User: The target is ribosome maturation factor RimM from Microvenator marinus.

Target sequence: MTSNHRASCCDRNRTSGVFRHRRLSTVNGLIPFGKFGKTHGTQGEVRFWPYNAETEALKKGLVLVLDEIPRDPKGEPLLAQELKVESVRGSDRHFILRLKYVASREDAALLTNLTCSISREVLPKTDPDEWYQSDLIGLPVFTDEAHGREEIGRVAGFIDTPGPFEVMAVEGPRLNGRVLVLWRDEIVKDVNLQTGIVLAEFASWAPEGEELK

Starting binder: QDNSSSDDKIKIRIKLRKKDDKVYIKFEFSNGDTEERVIDILDGDDMDEFFEILKIIAKKSKNPYQVKQAIIQFLVSDDEYKVFDITFPKKDQ

The two are predicted to dock like this:
Amino acid sequence: MTSNHRASCCDRNRTSGVFRHRRLSTVNGLIPFGKFGKTHGTQGEVRFWPYNAETEALKKGLVLVLDEIPRDPKGEPLLAQELKVESVRGSDRHFILRLKYVASREDAALLTNLTCSISREVLPKTDPDEWYQSDLIGLPVFTDEAHGREEIGRVAGFIDTPGPFEVMAVEGPRLNGRVLVLWRDEIVKDVNLQTGIVLAEFASWAPEGEELK
Amino acid sequence: QDNSSSDDKIKIRIKLRKKDDKVYIKFEFSNGDTEERVIDILDGDDMDEFFEILKIIAKKSKNPYQVKQAIIQFLVSDDEYKVFDITFPKKDQ
Repeated sequence: MTSNHRASCCDRNRTSGVFRHRRLSTVNGLIPFGKFGKTHGTQGEVRFWPYNAETEALKKGLVLVLDEIPRDPKGEPLLAQELKVESVRGSDRHFILRLKYVASREDAALLTNLTCSISREVLPKTDPDEWYQSDLIGLPVFTDEAHGREEIGRVAGFIDTPGPFEVMAVEGPRLNGRVLVLWRDEIVKDVNLQTGIVLAEFASWAPEGEELK
Repeated sequence: QDNSSSDDKIKIRIKLRKKDDKVYIKFEFSNGDTEERVIDILDGDDMDEFFEILKIIAKKSKNPYQVKQAIIQFLVSDDEYKVFDITFPKKDQ
């Protein structure tokens, strides 16, 4: 068996460079998507950073689901939990969103620093249960919902082994060097080229007694 | 003098050797017991067993992350031999 990790699909079925992974999804059909920034202008626009800067899912019609809804002192919601994107335009390193029914700076300011998710169902189901390693490099890596749905780093690469297992390397400013993650169904819960990778057992791989940097 | 954790801990010396796509594992416990395993790296069932054993050892250790990372790093490296000592919090074996 060759460990050809050139990210070529010319090798076949069971070649190295293609991960075979069955999705055991315990994620509630919501996938972490991004974080709101400061307001833009006076007409309700807001800055937004998708966790995967190369995502193609951020477009008109996308429904963003707030991870937490801001509430007034009486506990009443200040914003709808589901916010539909009306327009998207780029700016240096982030996006500027117009959201349906968010028409004032005051309403947009409620979004600042909130995070959101999207339904898995809005993503193409054309992605196979197999991925090339090269397509995964650079994807954001998240903890699962039980561990806060936080970005811990990005896929830095994969380490060849002679056996029937793969090791993914994760790096990021919050990590102490390279973190090695076994590519197994019980650990890697979700893989999506548009949104990233979700780890189920992140706590088992984090430095004991230490927080992310 | 030695009220430290050494009297309250189990020490294990782990000797790992890679040869011919196999990992030879020897566990030397501080009570004198030893265990040995031979893992065929090319065999999926052997590797599943190895990773389950690794999870058990790491879970019982004071620093599960460091144990997992050290063993995974040895497994994917070119090193042919590794010896390291792990100290566990004392508990029922």

Expert: All structures and outcomes here come from a prediction model, and real binding may differ.

User: What happens if the binder's Met47 goes to Phe, Phe51 to Tyr, Glu52 to Ser and Tyr65 to Val?

Expert: Computed binding goes down, so the start remains the reference. In the first helix, Phe47 gains contacts, Ser52 has none, and Tyr51 leaves target Phe165 while hydrogen bonding to Glu201. In the second, Tyr65 lies against target Val179, Trp205, Ala206 and Pro207, whereas the smaller valine keeps only Trp205.

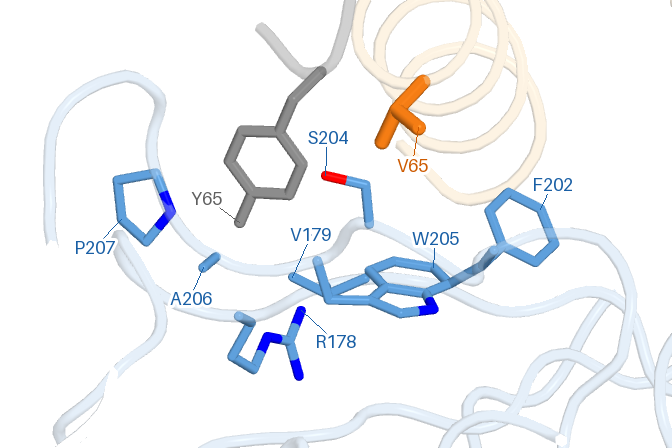
Tyr65 to Val near target Val179 and Trp205, with the old side chain gray, the new one orange and target residues blue. Dashes in these pictures mark polar contacts in a single prediction; the text follows the consensus of the predictions, so the two can differ.

User: And Ile41 to Glu with Asp48 to Tyr?

Expert: These are expected to hurt badly, leaving no reliable binding pose. Asp48, in the first helix, gives up its salt bridge with target Arg184, and loop position 41 brings a charge toward the target's largely nonpolar Pro162 to Phe165 stretch. Either could be responsible.

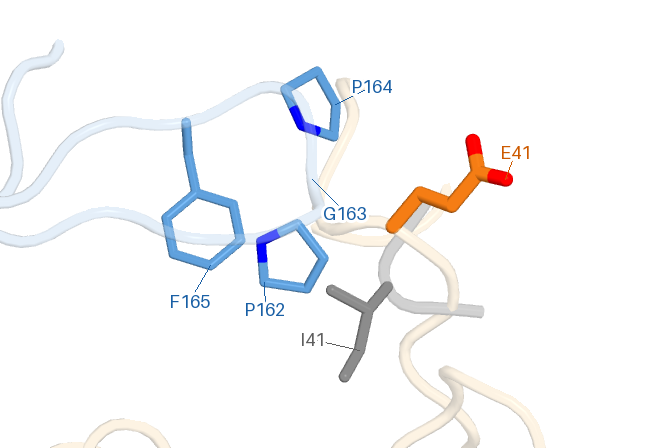
Ile41 to Glu, overlaid on the earlier pose, beside target Pro162 to Phe165.

User: Leu42 to Phe, Phe51 to Leu, Tyr65 to Ala and Val76 to Ile?

Expert: This design underperforms in silico. Leu51 only grazes target Leu182 and Arg184, where the ring packed, and Ile76 in the second helix keeps Ile159 but loses Val167. Loop residue 42 trades target Pro162 for Pro164, while Ala65 still reaches Trp205.

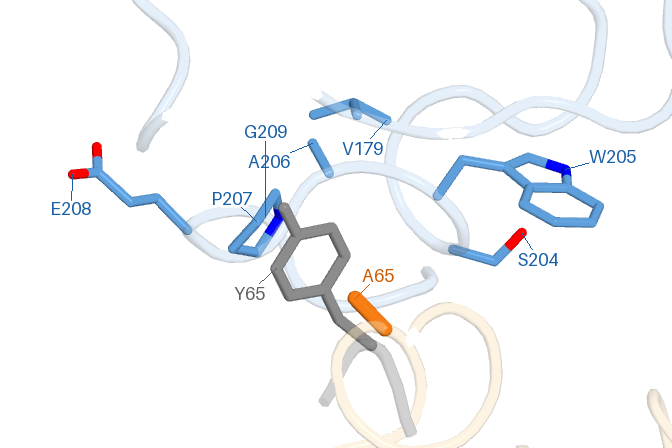
Tyr65 to Ala near target Ser204, Trp205 and Ala206.

User: What about Phe51 to Tyr with Tyr65 to Phe?

Expert: The pair is predicted to be tolerated, without displacing the reference. The pose shifts and Lys55 loses its salt bridge with target Glu186, but Tyr51 hydrogen bonds to Glu201 and Phe65 retains Val179 and Trp205. Keeping both rings may preserve enough packing.

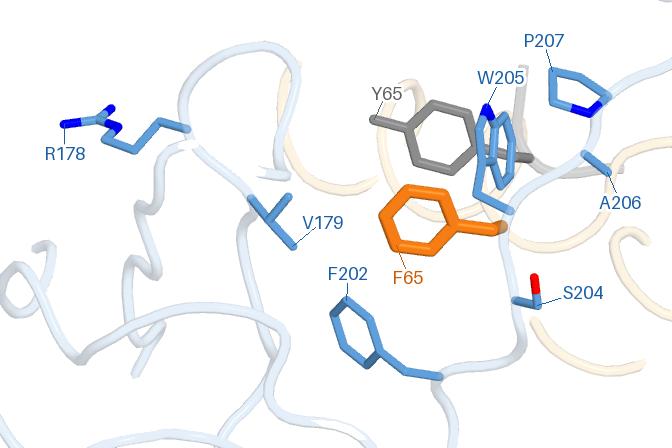
Tyr65 to Phe beside target Val179 and Trp205.

User: Asp21 to Glu, Gly44 to Ser, Lys55 to Glu and Tyr65 to Glu?

Expert: Computed binding drops. Glu55, in the first helix, cannot pair with target Glu186 as lysine did, and Glu65 abandons the Trp205 patch as the pose shifts. Loop residue Glu21 makes no lasting contact, though Ser44 meets target Pro164. Added negative charge plausibly suits this acidic neighborhood poorly.

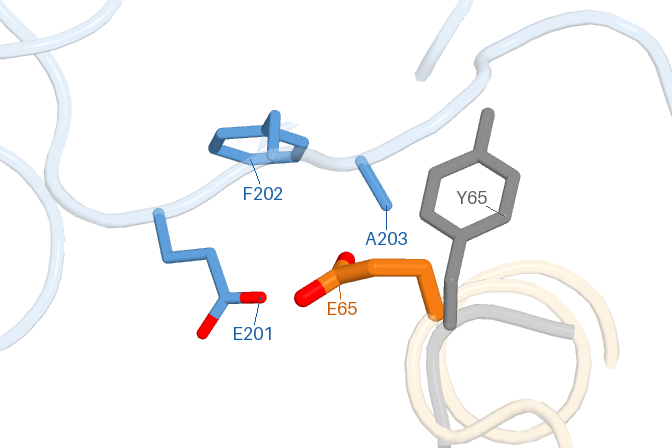
Tyr65 to Glu near target Glu201 and Ala203, with the old binder overlaid on the new pose.

User: Lys55 to Ile and Tyr65 to Ala?

Expert: Computed binding holds level, and the reference stays. Ile55 drops the salt bridge with target Glu186, while Ala65 still touches Trp205 and Ala206. Neither the bridge nor the large ring appears essential.

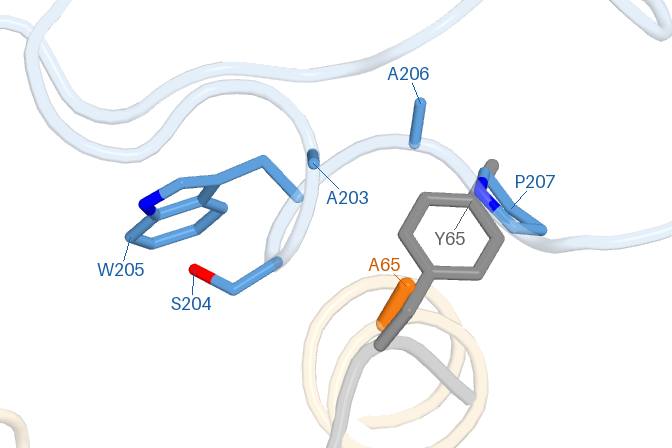
Tyr65 to Ala near target Trp205 and Ala206, with the old binder overlaid on the new pose.

User: Phe51 to Trp and Gln69 to Ser?

Expert: They are predicted to be very damaging, and no pose is trustworthy. Tryptophan may crowd the space by target Phe165, Leu182 and Arg184. Serine may be too short to make the hydrogen bond from Gln69, in the second helix, to the target's Leu180 backbone.

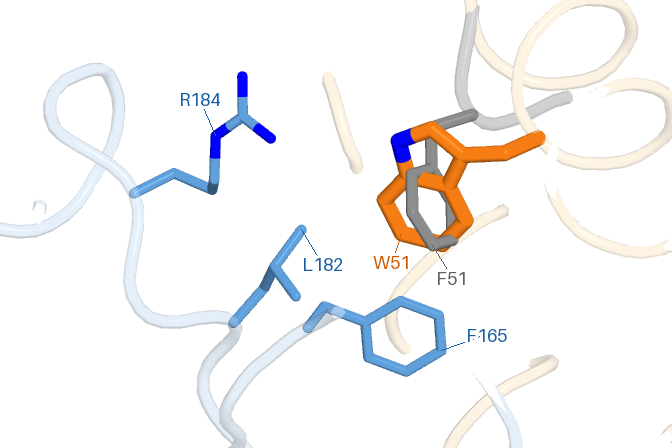
Phe51 to Trp with target Phe165, Leu182 and Arg184.

User: Ile41 to Glu, Asn63 to Lys, Tyr65 to Glu and Gln69 to Val?

Expert: Computed binding falls sharply, with no dependable pose. Valine's side chain cannot hydrogen bond to target Leu180, and both glutamates bring charge toward nonpolar patches. Loop residue Asn63 had only brushed target Glu208. The four effects cannot be separated.

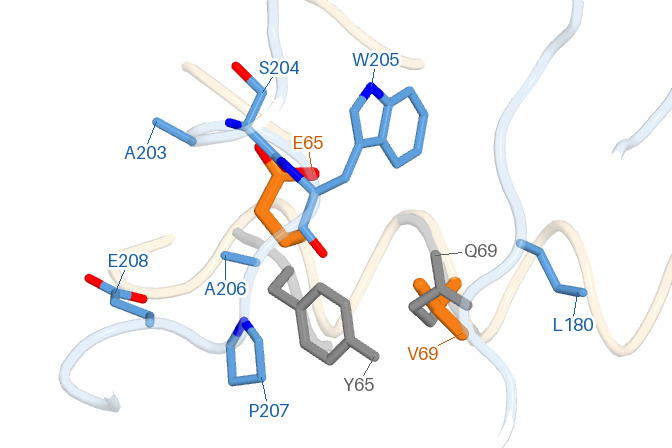
Tyr65 to Glu and Gln69 to Val, overlaid on the earlier pose, near target Leu180 and Trp205.

User: Asn63 to Arg and Lys68 to Val?

Expert: This design outperforms in silico and becomes the reference. Val68, in the second helix, loses lysine's hydrogen bond to the target's Ser204 backbone but keeps Trp205, while Arg63 has no steady partner. Phe51 leaves target Phe165 and gains Glu186, Ile187 and Trp205, so the benefit may come from repacking.

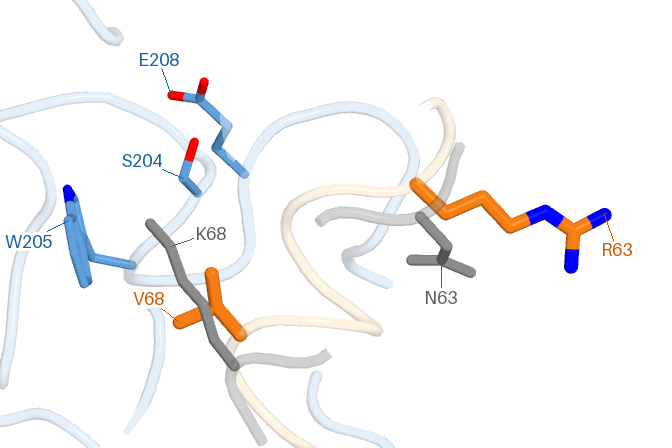
Lys68 to Val and Asn63 to Arg near target Ser204, Trp205 and Glu208.

User: Pro64 to Asn and Gln69 to Leu?

Expert: A large loss in binding is predicted, and the pose becomes uncertain. Leucine is close to glutamine in size but lacks the amide that bonds to target Leu180. Pro64 hardly meets the target, though it may stabilize the start of the second helix.

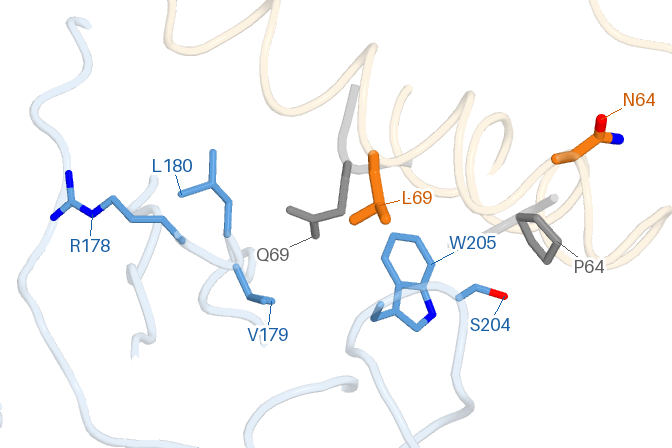
Gln69 to Leu and Pro64 to Asn, overlaid on the earlier pose, near target Leu180 and Ser204.

User: Leu54 to Val and Val76 to Glu?

Expert: Both together are expected to hurt severely, with no credible pose. Glu76 puts a charge where valine met the target's hydrophobic Ile159 and Val167. Shortening Leu54 in the first helix may also cost its contact with target Trp205.

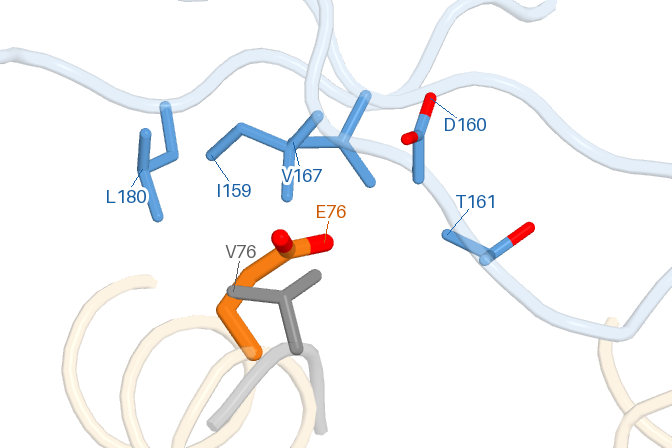
Val76 to Glu, overlaid on the earlier pose, near target Ile159 and Val167.

User: Tyr65 to Phe and Val68 to Phe?

Expert: Computed binding goes down. Both new rings reach target Phe202, but the pose shifts and binder residues 51, 54, 55 and 68 all lose target Trp205. The extra bulk at 68 may force that rearrangement.

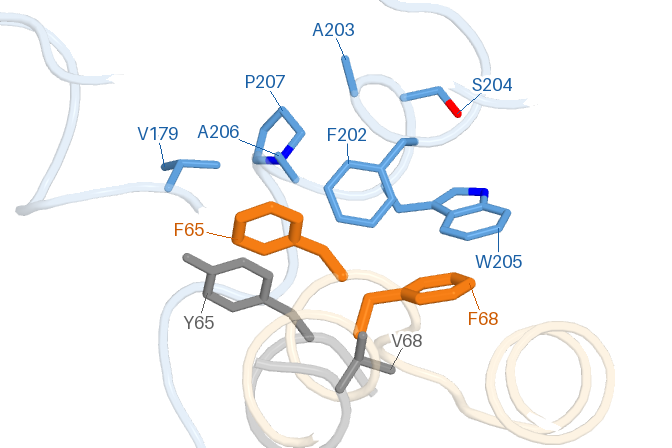
Tyr65 to Phe and Val68 to Phe near target Phe202 and Trp205.

User: Phe51 to Leu and Tyr65 to Phe?

Expert: The combination is predicted to be damaging, despite a new salt bridge from Arg63 to target Glu210. Phe65 meets target Val179 and Pro207, but Leu51 keeps only Arg184, losing Leu182, Glu186, Ile187 and Trp205. Both designs with Leu51 fare worse, suggesting a ring fills this site better.

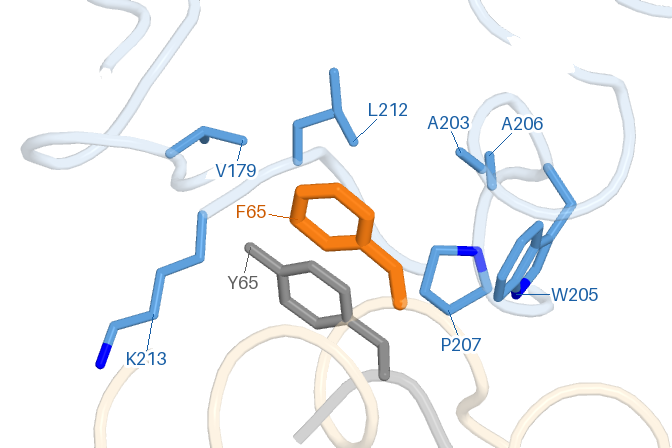
Tyr65 to Phe near target Val179 and Pro207.

User: Lys55 to Ile and Gln73 to Glu?

Expert: Computed binding goes up, making this the reference. In a shifted pose, Ile55 exchanges target Trp205 for Glu186, Ile187 and Phe202, while Glu73 in the second helix eases off Leu180. Lys59 and Pro64 also gather around target Phe202, which may explain the gain. Ile55 made no steady contact earlier, so its role seems to depend on context.

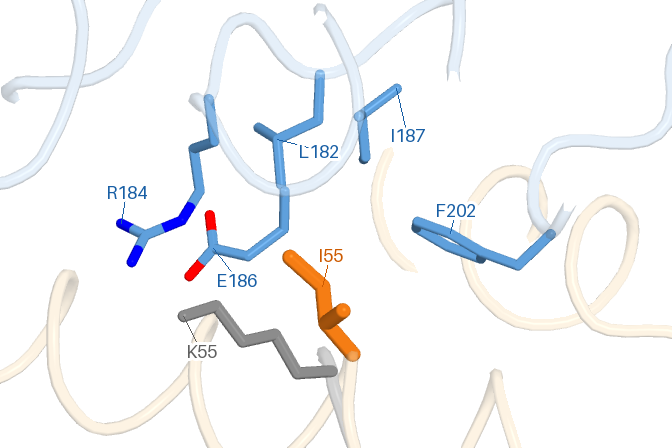
Lys55 to Ile near target Glu186, Ile187 and Phe202, with the old binder overlaid on the new pose.

User: Leu42 to Arg, Asp48 to Trp, Pro64 to Val and Gln69 to Tyr?

Expert: This design underperforms heavily in silico and finds no convincing pose. It replaces the partners of target Arg184, Phe202 and the Leu180 backbone all at once, and adds a charge near Pro162. No single change can be blamed.

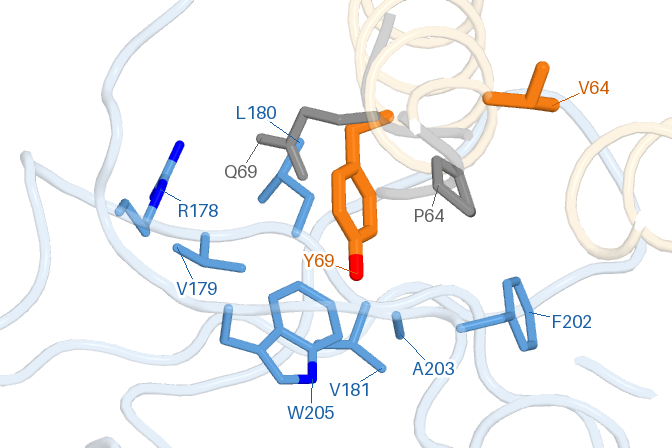
Gln69 to Tyr and Pro64 to Val, overlaid on the earlier pose, near target Leu180 and Phe202.

User: Ile39 to Phe, Glu52 to Asp, Tyr65 to Ala and Val68 to Met?

Expert: These are predicted to be advantageous and are carried forward. Residue 52 switches its salt bridge from target Arg20 to Arg184, though it now lies near the like-charged Glu186. Ala65 keeps target Trp205 and forms a backbone-to-backbone hydrogen bond with Phe202, perhaps because it allows a closer approach. Met68 hardly touches the target, and Phe39, in a strand, has no steady contact.

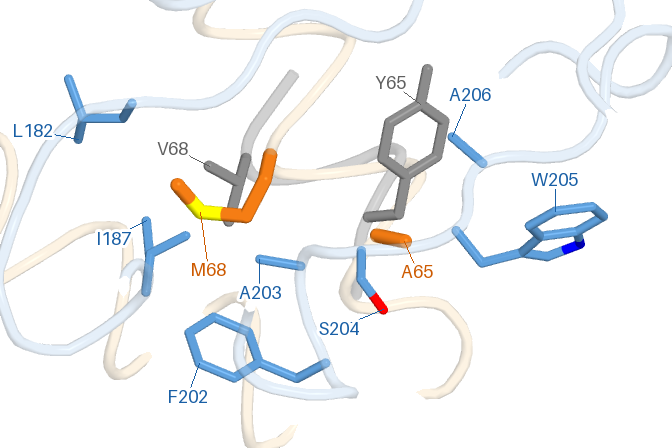
Tyr65 to Ala and Val68 to Met near target Phe202 and Trp205.

User: Ile12 to Leu, Ala65 to Gln, Gln66 to Glu and Phe84 to Leu?

Expert: They are predicted to be tolerated, so the reference stands. Gln65 keeps target Trp205 but loses the backbone bond, and Glu66 loses Leu212. In the shifted pose, Met68 gains target Phe202 and Gln69 bonds to the Arg178 backbone, possibly compensating. Strand positions 12 and 84 contribute little contact either way.

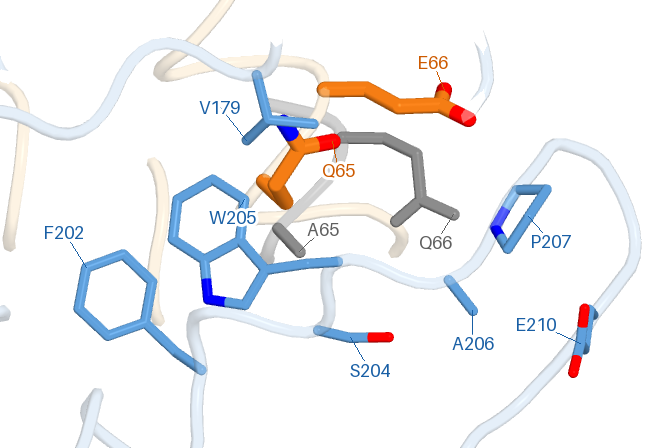
Ala65 to Gln and Gln66 to Glu near target Phe202 and Trp205.

User: Which design is best overall?

Expert: The one carrying Phe39, Asp52, Ile55, Arg63, Ala65, Met68 and Glu73. Its predicted binding is far better than the start's, and its modelled interface is confident.

Final binder: QDNSSSDDKIKIRIKLRKKDDKVYIKFEFSNGDTEERVFDILDGDDMDEFFDILIIIAKKSKRPAQVMQAIIEFLVSDDEYKVFDITFPKKDQ

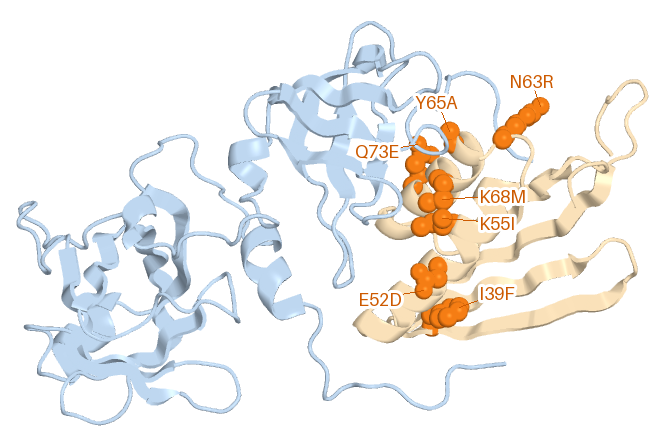
The final complex, with the target pale blue, the binder pale orange and changed side chains as orange spheres.

User: What does this target want from a binder?

Expert: The predictions favor two helices presenting a hydrophobic core: Met47 and an aromatic residue at 51 against target Phe165 and Leu182, with Ile72 and Val76 covering Ile159, Val167 and Leu180. Ile55, Lys59 and Pro64 surround target Phe202, while position 65 accepts several uncharged side chains, with alanine in the best design.

They also favor Asp48 and Asp52 pairing with target Arg184, and Gln69 bonding to the Leu180 backbone. Every design replacing Asp48 or Gln69 loses its pose, although neither is changed alone. With the same caveat, the predictions argue against glutamate at 41, 65 or 76, leucine or tryptophan at 51, and phenylalanine at 68.